# Fitting a minibinder to a Dabb family protein

A binder that covers both greasy and charged patches faces a chemical trade-off: burying hydrocarbon is favorable, but polar groups stripped of water need new partners. The target here, a Dabb family protein from Planctomycetia, presented this problem across strands, helices and loops. All structures and changes in binding described below were computed, and none was measured.

Target sequence: MNSLCFRGGSLDTPALPFTYRLVGAPRLLASAGTGRQQPTHLNYLPGHASTGSPLTMPQLPIEHTVTFQLSHPAGSAAESDFLAAAAELASIPNVHNFQIRRQTSPKNPHRFGISMWFETPEHFAAYCDHPAHVEFVQERWLKEVADFQESDFEPLA

Starting binder: QIEIDITGLTEREAEELLRRRGREDMQRLFRQYKQQGIDPSEEMRREYQEFRRRLREMIRELRAQQ

Modelled complex:
């Protein structure tokens, strides 16, 4: 398949639905120094209570995982080069337990898996926004990955 | 146009929802390109840059509602 054969050729080329629109009223933080809450009919969900709870909702850690298949032949130098570049993501702040592993299940065609752990959703968001991650996605991931599946986990209650 | 309902969500929860929805849509688009036999590298890079620009705008709008 030739990546250039579709440039400008089809009006049906898929595009993201980039017209996201926010609807609804957000809940104000009830315990942010004043204890004030939105009126009850606009705030279905229980907010933080002032009855001995922390000022914010507890944040749960996240295990971020992705299994993927590369366009490169198995065992090729290009495969090794990609995996080496991916390993540098481990140096981004707040990344814990970074691992790149080989898939061994005969039921999953993705040859590799990356996993890492973050103490909070904010740490995960910062990873996604980090310049090194952004550059890796733009310059390597989108060009060299043939397919992938993200699975992110939080603890059960 | 896609509506994202943030009723009852804190600012942090709404940002997490926006980011998660964006990642899901990016993966869906990636798979659509592969399904159609399109080499997605250049087109997906453009879409990824636009996604990041729009995400920053939406987060700014969310924070301005305070």

The 66-residue binder paired a short strand with the backbone of target residues T19 to V23. Its first helix faced the region around target F124 and F148, and its second lay against target V134 to K143. Each step edited the parent sequence, meaning the best design so far, and was compared with it.

## Step 1: R31->A, R45->M

These edits gave a large predicted loss. In the first helix, R31 had formed a salt bridge with target D147 and hydrogen bonds to Q149 and the F148 backbone, none of which alanine could supply. In the second, M45 preserved the contact with target Q138. The binder moved, plausibly for want of the R31 anchor, and the pair was discarded.

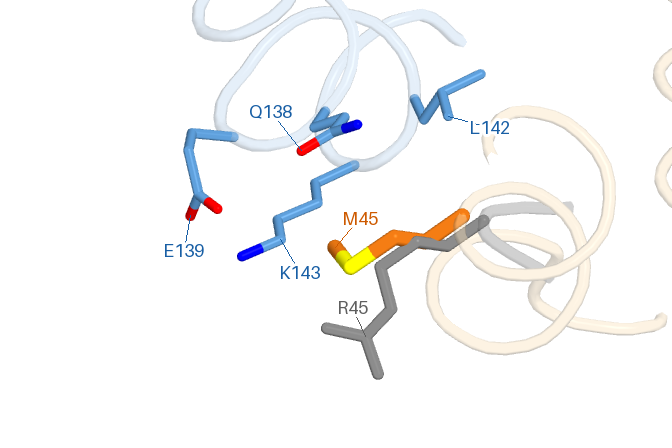
R45->M near target Q138 and K143, with the old side chain gray, the new one orange and target residues blue. Dashes in these pictures mark polar contacts in a single prediction; the description keeps to bonds found in a majority of the models.

## Step 2: E3->W, F30->Y, F51->L

This variant was expected to be a much weaker binder and was dropped. It could not be placed reliably, so its contacts were unknown. Strand residue E3 had paired with target R21, F30 had rested against target V145, A146 and F148, and F51 had grazed target L16. Burying a tyrosine hydroxyl at position 30 may have been costly.

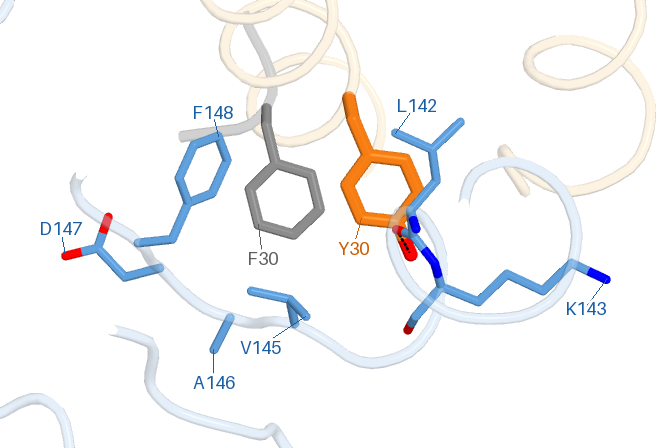
F30->Y beside target V145, A146 and F148.

## Step 3: Q27->I, E50->G, F51->L

The modelled interaction became much weaker. I27 still touched target F148 but could not reproduce the glutamine's hydrogen bonds to that residue's backbone and to Q149. L51 reached target L16 and Y20. Position 50 made no lasting contact, though glycine may have loosened the second helix. The binder sat differently, and the parent sequence stayed.

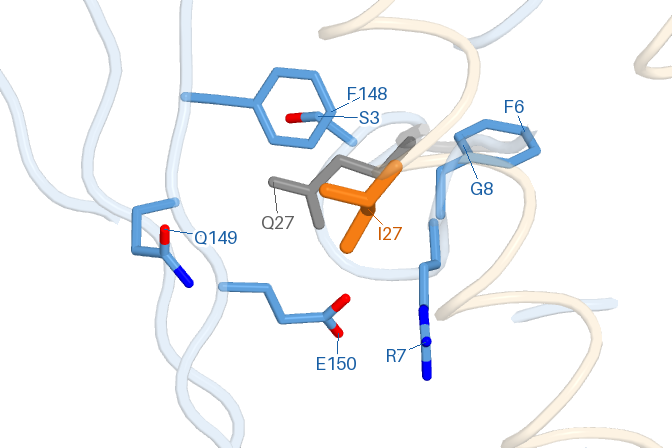
Q27->I near target F148, Q149 and E150.

## Step 4: E42->A, Y48->Q, Q49->D

Predicted binding was essentially unchanged, and the edits were not kept. Y48 had covered target V134, V137, Q138 and L142, a patch that glutamine only skimmed. D49 retained a hydrogen bond to target Q138, and position 42 stayed clear. New contacts, including a hydrogen bond from binder R45 to target Q138, may have offset the missing ring.

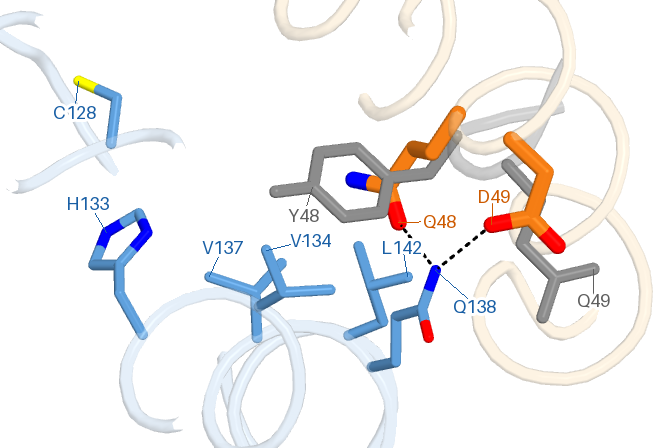
Y48->Q and Q49->D facing target V134, V137, Q138 and L142.

## Step 5: D39->E, R54->Y

A large predicted loss ruled out this pair. Loop position 39 remained uninvolved. Where R54 had brushed target F18, tyrosine met L16 and T19 and hydrogen-bonded to the Y20 backbone. However, the binder moved, and its Q27 and R31 lost their bonds to the target F148 backbone. The rigid ring may have fitted only at the first helix's expense.

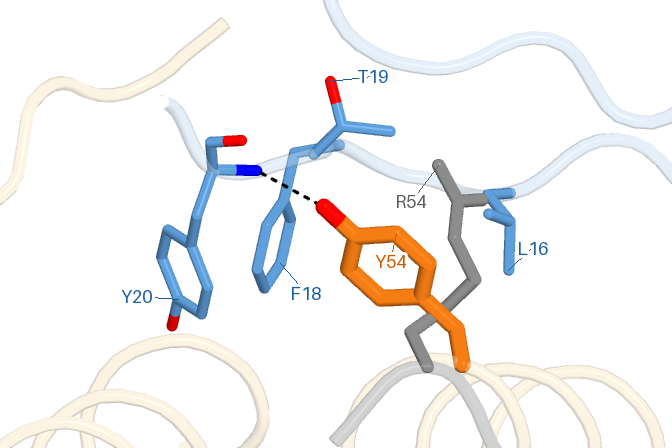
R54->Y among target L16, F18, T19 and Y20.

## Step 6: D5->L, T10->Y, I38->F

These edits were expected to reduce affinity sharply and were rejected. Strand residue D5 had touched target V23, while loop residues T10 and I38 had lain against target L29 and near T13, respectively. No dependable binding geometry emerged, leaving the cause unresolved.

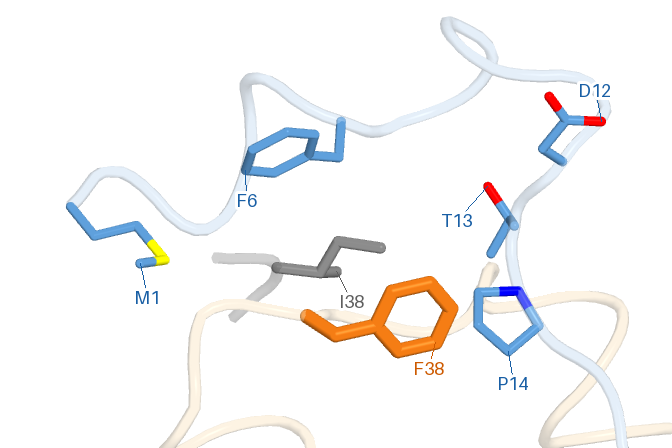
I38->F, overlaid on the earlier design's pose, near target F6, T13 and P14.

## Step 7: L29->F, R45->H, Q66->I

The parent sequence was retained after another large predicted loss. In the first helix, position 29 exchanged target L16 for A15. H45 hydrogen-bonded to target Q138, and the terminal I66 found target L28. Binder S41 lost touch with target K143, but these modest changes did not explain the size of the loss.

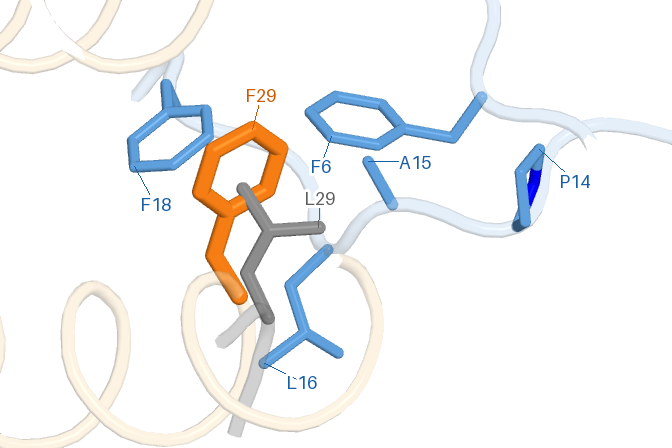
L29->F beside target A15 and L16.

## Step 8: R12->S, R19->I, D39->L

This combination was expected to bind far more weakly and was set aside. In the first helix, R12 and R19 had formed salt bridges with target E122 and D129, while D39 had no stable partner. The variant's placement was uncertain, but removing positive charge opposite acidic residues was a plausible cause.

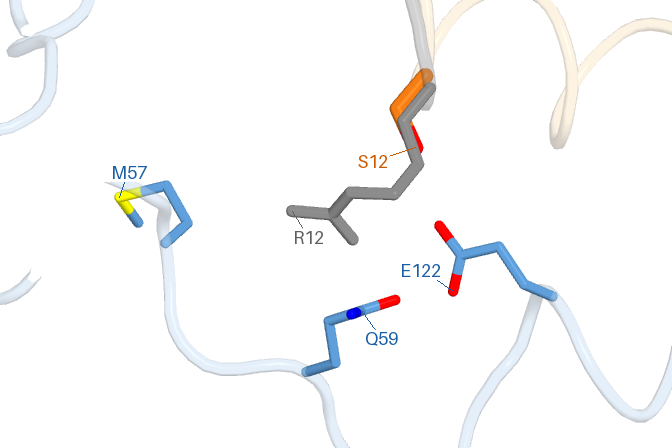
R12->S, overlaid on the earlier design's pose, near target M57, Q59 and E122.

## Step 9: I38->L, S41->Y, F51->W

The modelled interaction weakened, so these edits were left behind. Early in the second helix, Y41 extended the serine's contact with target K143 to L142, adding a backbone hydrogen bond. W51 met target Y20 instead of L16, and L38 lost a faint contact with target T13. The added contacts offered no clear explanation for the decline.

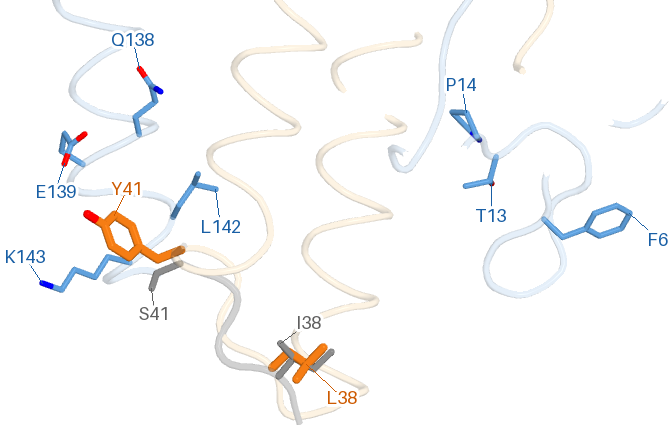
S41->Y and I38->L with target T13, L142 and K143.

## Step 10: F30->I, Q32->E, R52->D

Predicted affinity fell steeply, and the variant, which had no trustworthy placement, was dropped. Isoleucine removed the ring that had lain against target V145, A146 and F148. D52 put a negative charge where arginine had paired with target D129, inviting repulsion. Either could have mattered, whereas Q32 had only grazed target P14.

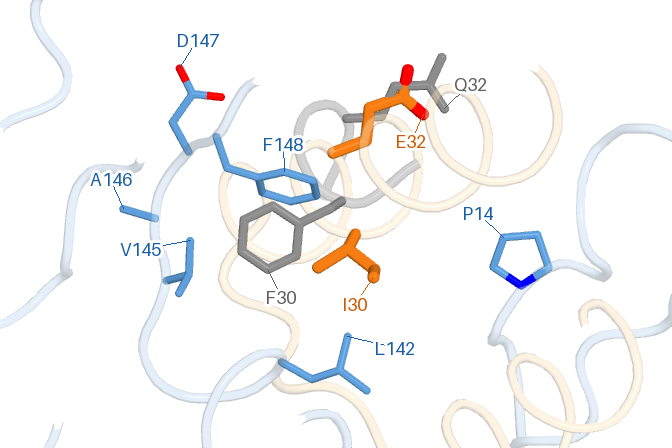
F30->I and Q32->E with target P14, V145, A146 and F148.

## Step 11: E3->P, E16->W, M44->S

These edits produced a predicted gain and became part of the parent sequence. E16, in the first helix, had touched only target P121. Tryptophan spread across target M57, P58, I62, P121 and F124, a nonpolar pocket well suited to a broad ring. P3 gave up the salt bridge to target R21 but stayed against V23, and S44 still reached target L142. W16 was the likeliest contributor, although it was not tested alone.

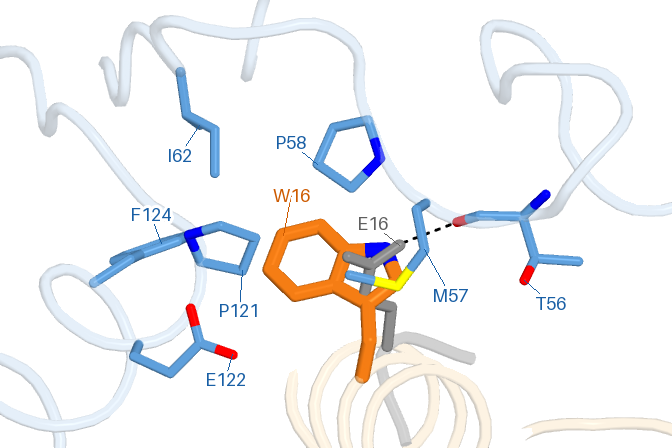
E16->W among target M57, P58, I62, P121 and F124.

## Step 12: I2->V, R23->M, Q32->A

The modelled interaction was much weaker, and all were discarded. V2 preserved the strand pairing, and A32 touched target P14. In the first helix, M23 lost the arginine's salt bridges to target E150 and D152 and its contact with F124. The binder moved and W16 partly left its pocket, suggesting that R23 had helped position the helix.

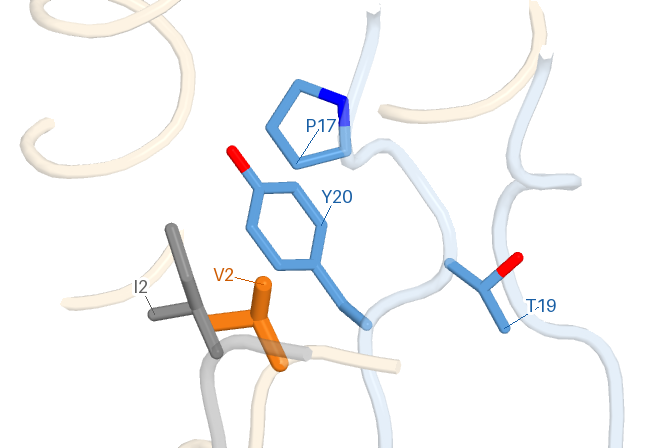
I2->V beside target P17, T19 and Y20.

## Step 13: E13->A, M58->A, E61->K

This set brought a large predicted loss and was not adopted. A13 retained little of the first helix's contact with target M57. Late in the second helix, M58 had covered target Y20 and L22, and E61 had also touched L22. Neither replacement engaged the target, probably leaving this hydrophobic surface poorly covered.

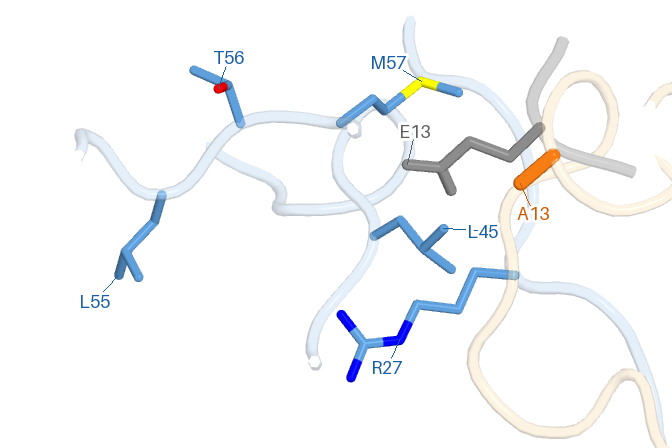
E13->A near target T56 and M57.

## Step 14: S41->V, R54->M

The pair was expected to enhance affinity and was carried forward. V41, like serine, lay against target K143. M54 surrendered a hydrogen bond to the target F18 backbone but nestled among L16, F18, T19 and Y20. Binder R21 and G22 also gained backbone hydrogen bonds to target Y20. Flexible methionine may have suited this largely nonpolar site better than the tyrosine of step 5, though V41 could share the credit.

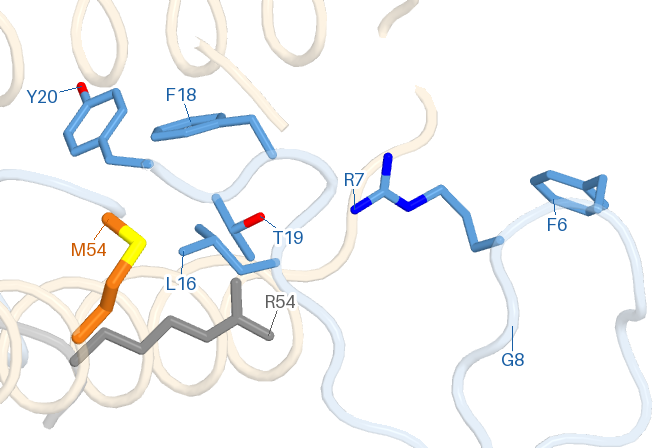
R54->M among target L16, F18, T19 and Y20.

## Step 15: G22->V, R45->K

The modelled interaction held about level, so the parent sequence stood. In the first helix, V22 traded glycine's backbone hydrogen bond to target Y20 for nonpolar contact. K45 kept the salt bridge that arginine now made with target E139 but lost its bond to the Q138 backbone. Gains and losses apparently balanced.

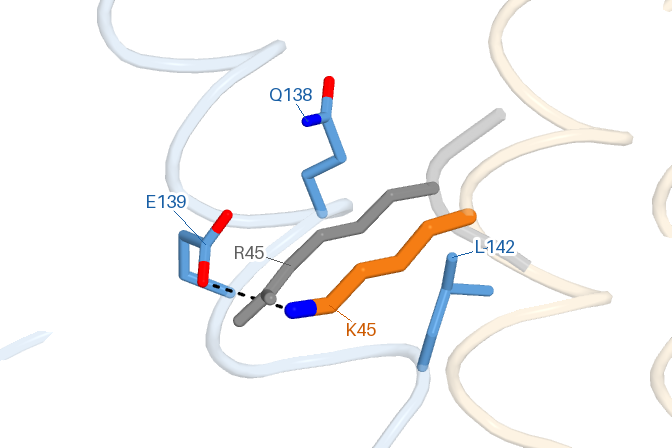
R45->K near target Q138, E139 and L142.

## Step 16: R31->H, M58->E

This variant was expected to be a far weaker binder and was rejected. H31 hydrogen-bonded to target D147 and the F148 backbone, but lacked the salt bridge and the bond to Q149. E58 put a charge beside target Y20 and L22 and scarcely reached them. Both edits echoed earlier losses at these positions, although their effects could not be separated.

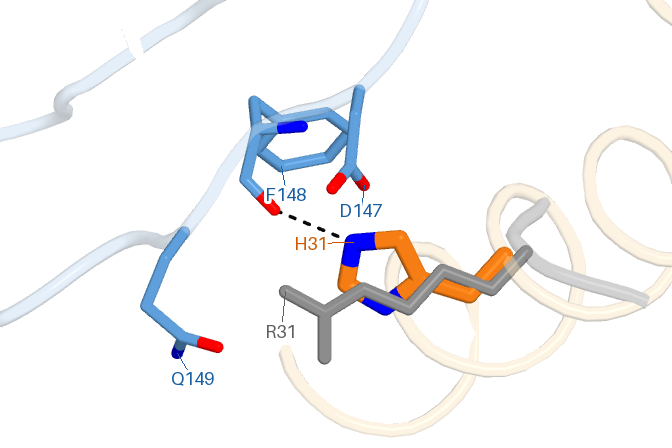
R31->H facing target D147, F148 and Q149.

## Step 17: L9->M, G22->V, R45->K

No appreciable change in affinity was predicted, and the edits were not retained. V22 again touched target Y20, and K45 paired with target E139, though close to the like charge of K143. M9 kept the loop's backbone hydrogen bond to target R27. Comparison with step 15 suggested that exchanging leucine for methionine mattered little.

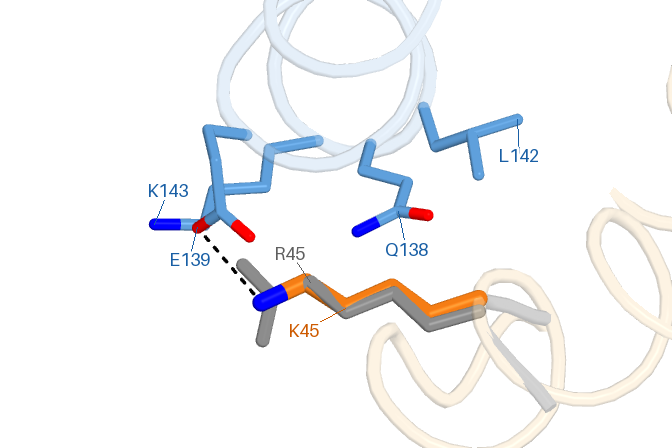
R45->K with target Q138, E139, L142 and K143.

## The resulting design

The best design came from step 14 and carried E3->P, E16->W, S41->V, M44->S and R54->M. Its interface was modelled with confidence, and it was expected to bind more strongly than the starting design.

Final binder: QIPIDITGLTEREAEWLLRRRGREDMQRLFRQYKQQGIDPVEESRREYQEFRRMLREMIRELRAQQ

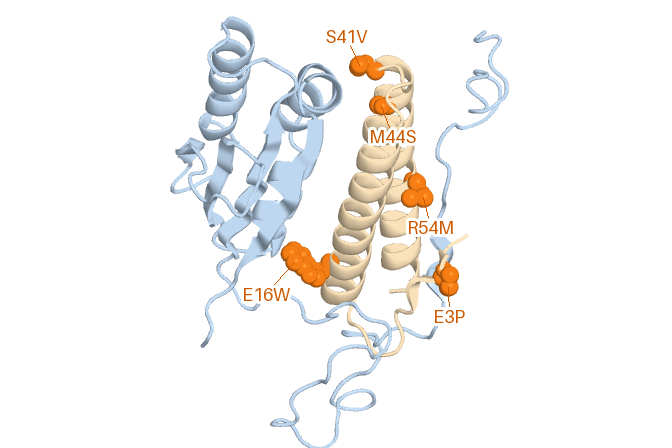
The whole final complex, with the target pale blue, the binder pale orange and side chains that differ from the start as orange spheres.

## What the predictions favored

Because edits came in groups, each positional preference remained an inference. The predictions favored a backbone-paired strand along target T19 to V23, supported by hydrophobic side chains: tryptophan at binder position 16 for the pocket around target I62 and F124, phenylalanine at 30 against target V145 to F148, and methionines at 54 and 58 around target Y20.

They also favored arginines at binder positions 19, 23 and 31, opposite target D129, E150/D152 and D147, respectively, and glutamine at 27 to bond with the target F148 backbone. Arginine or lysine served at 45, and the ring at 48 appeared replaceable.

The changes to avoid were neutralizing the first helix's contacting arginines, placing an acid at binder position 52, and shortening or charging 58. Added aromatic bulk was favored only where a pocket awaited it, since extra contacts repeatedly accompanied weaker predicted binding when the existing polar anchors were disturbed.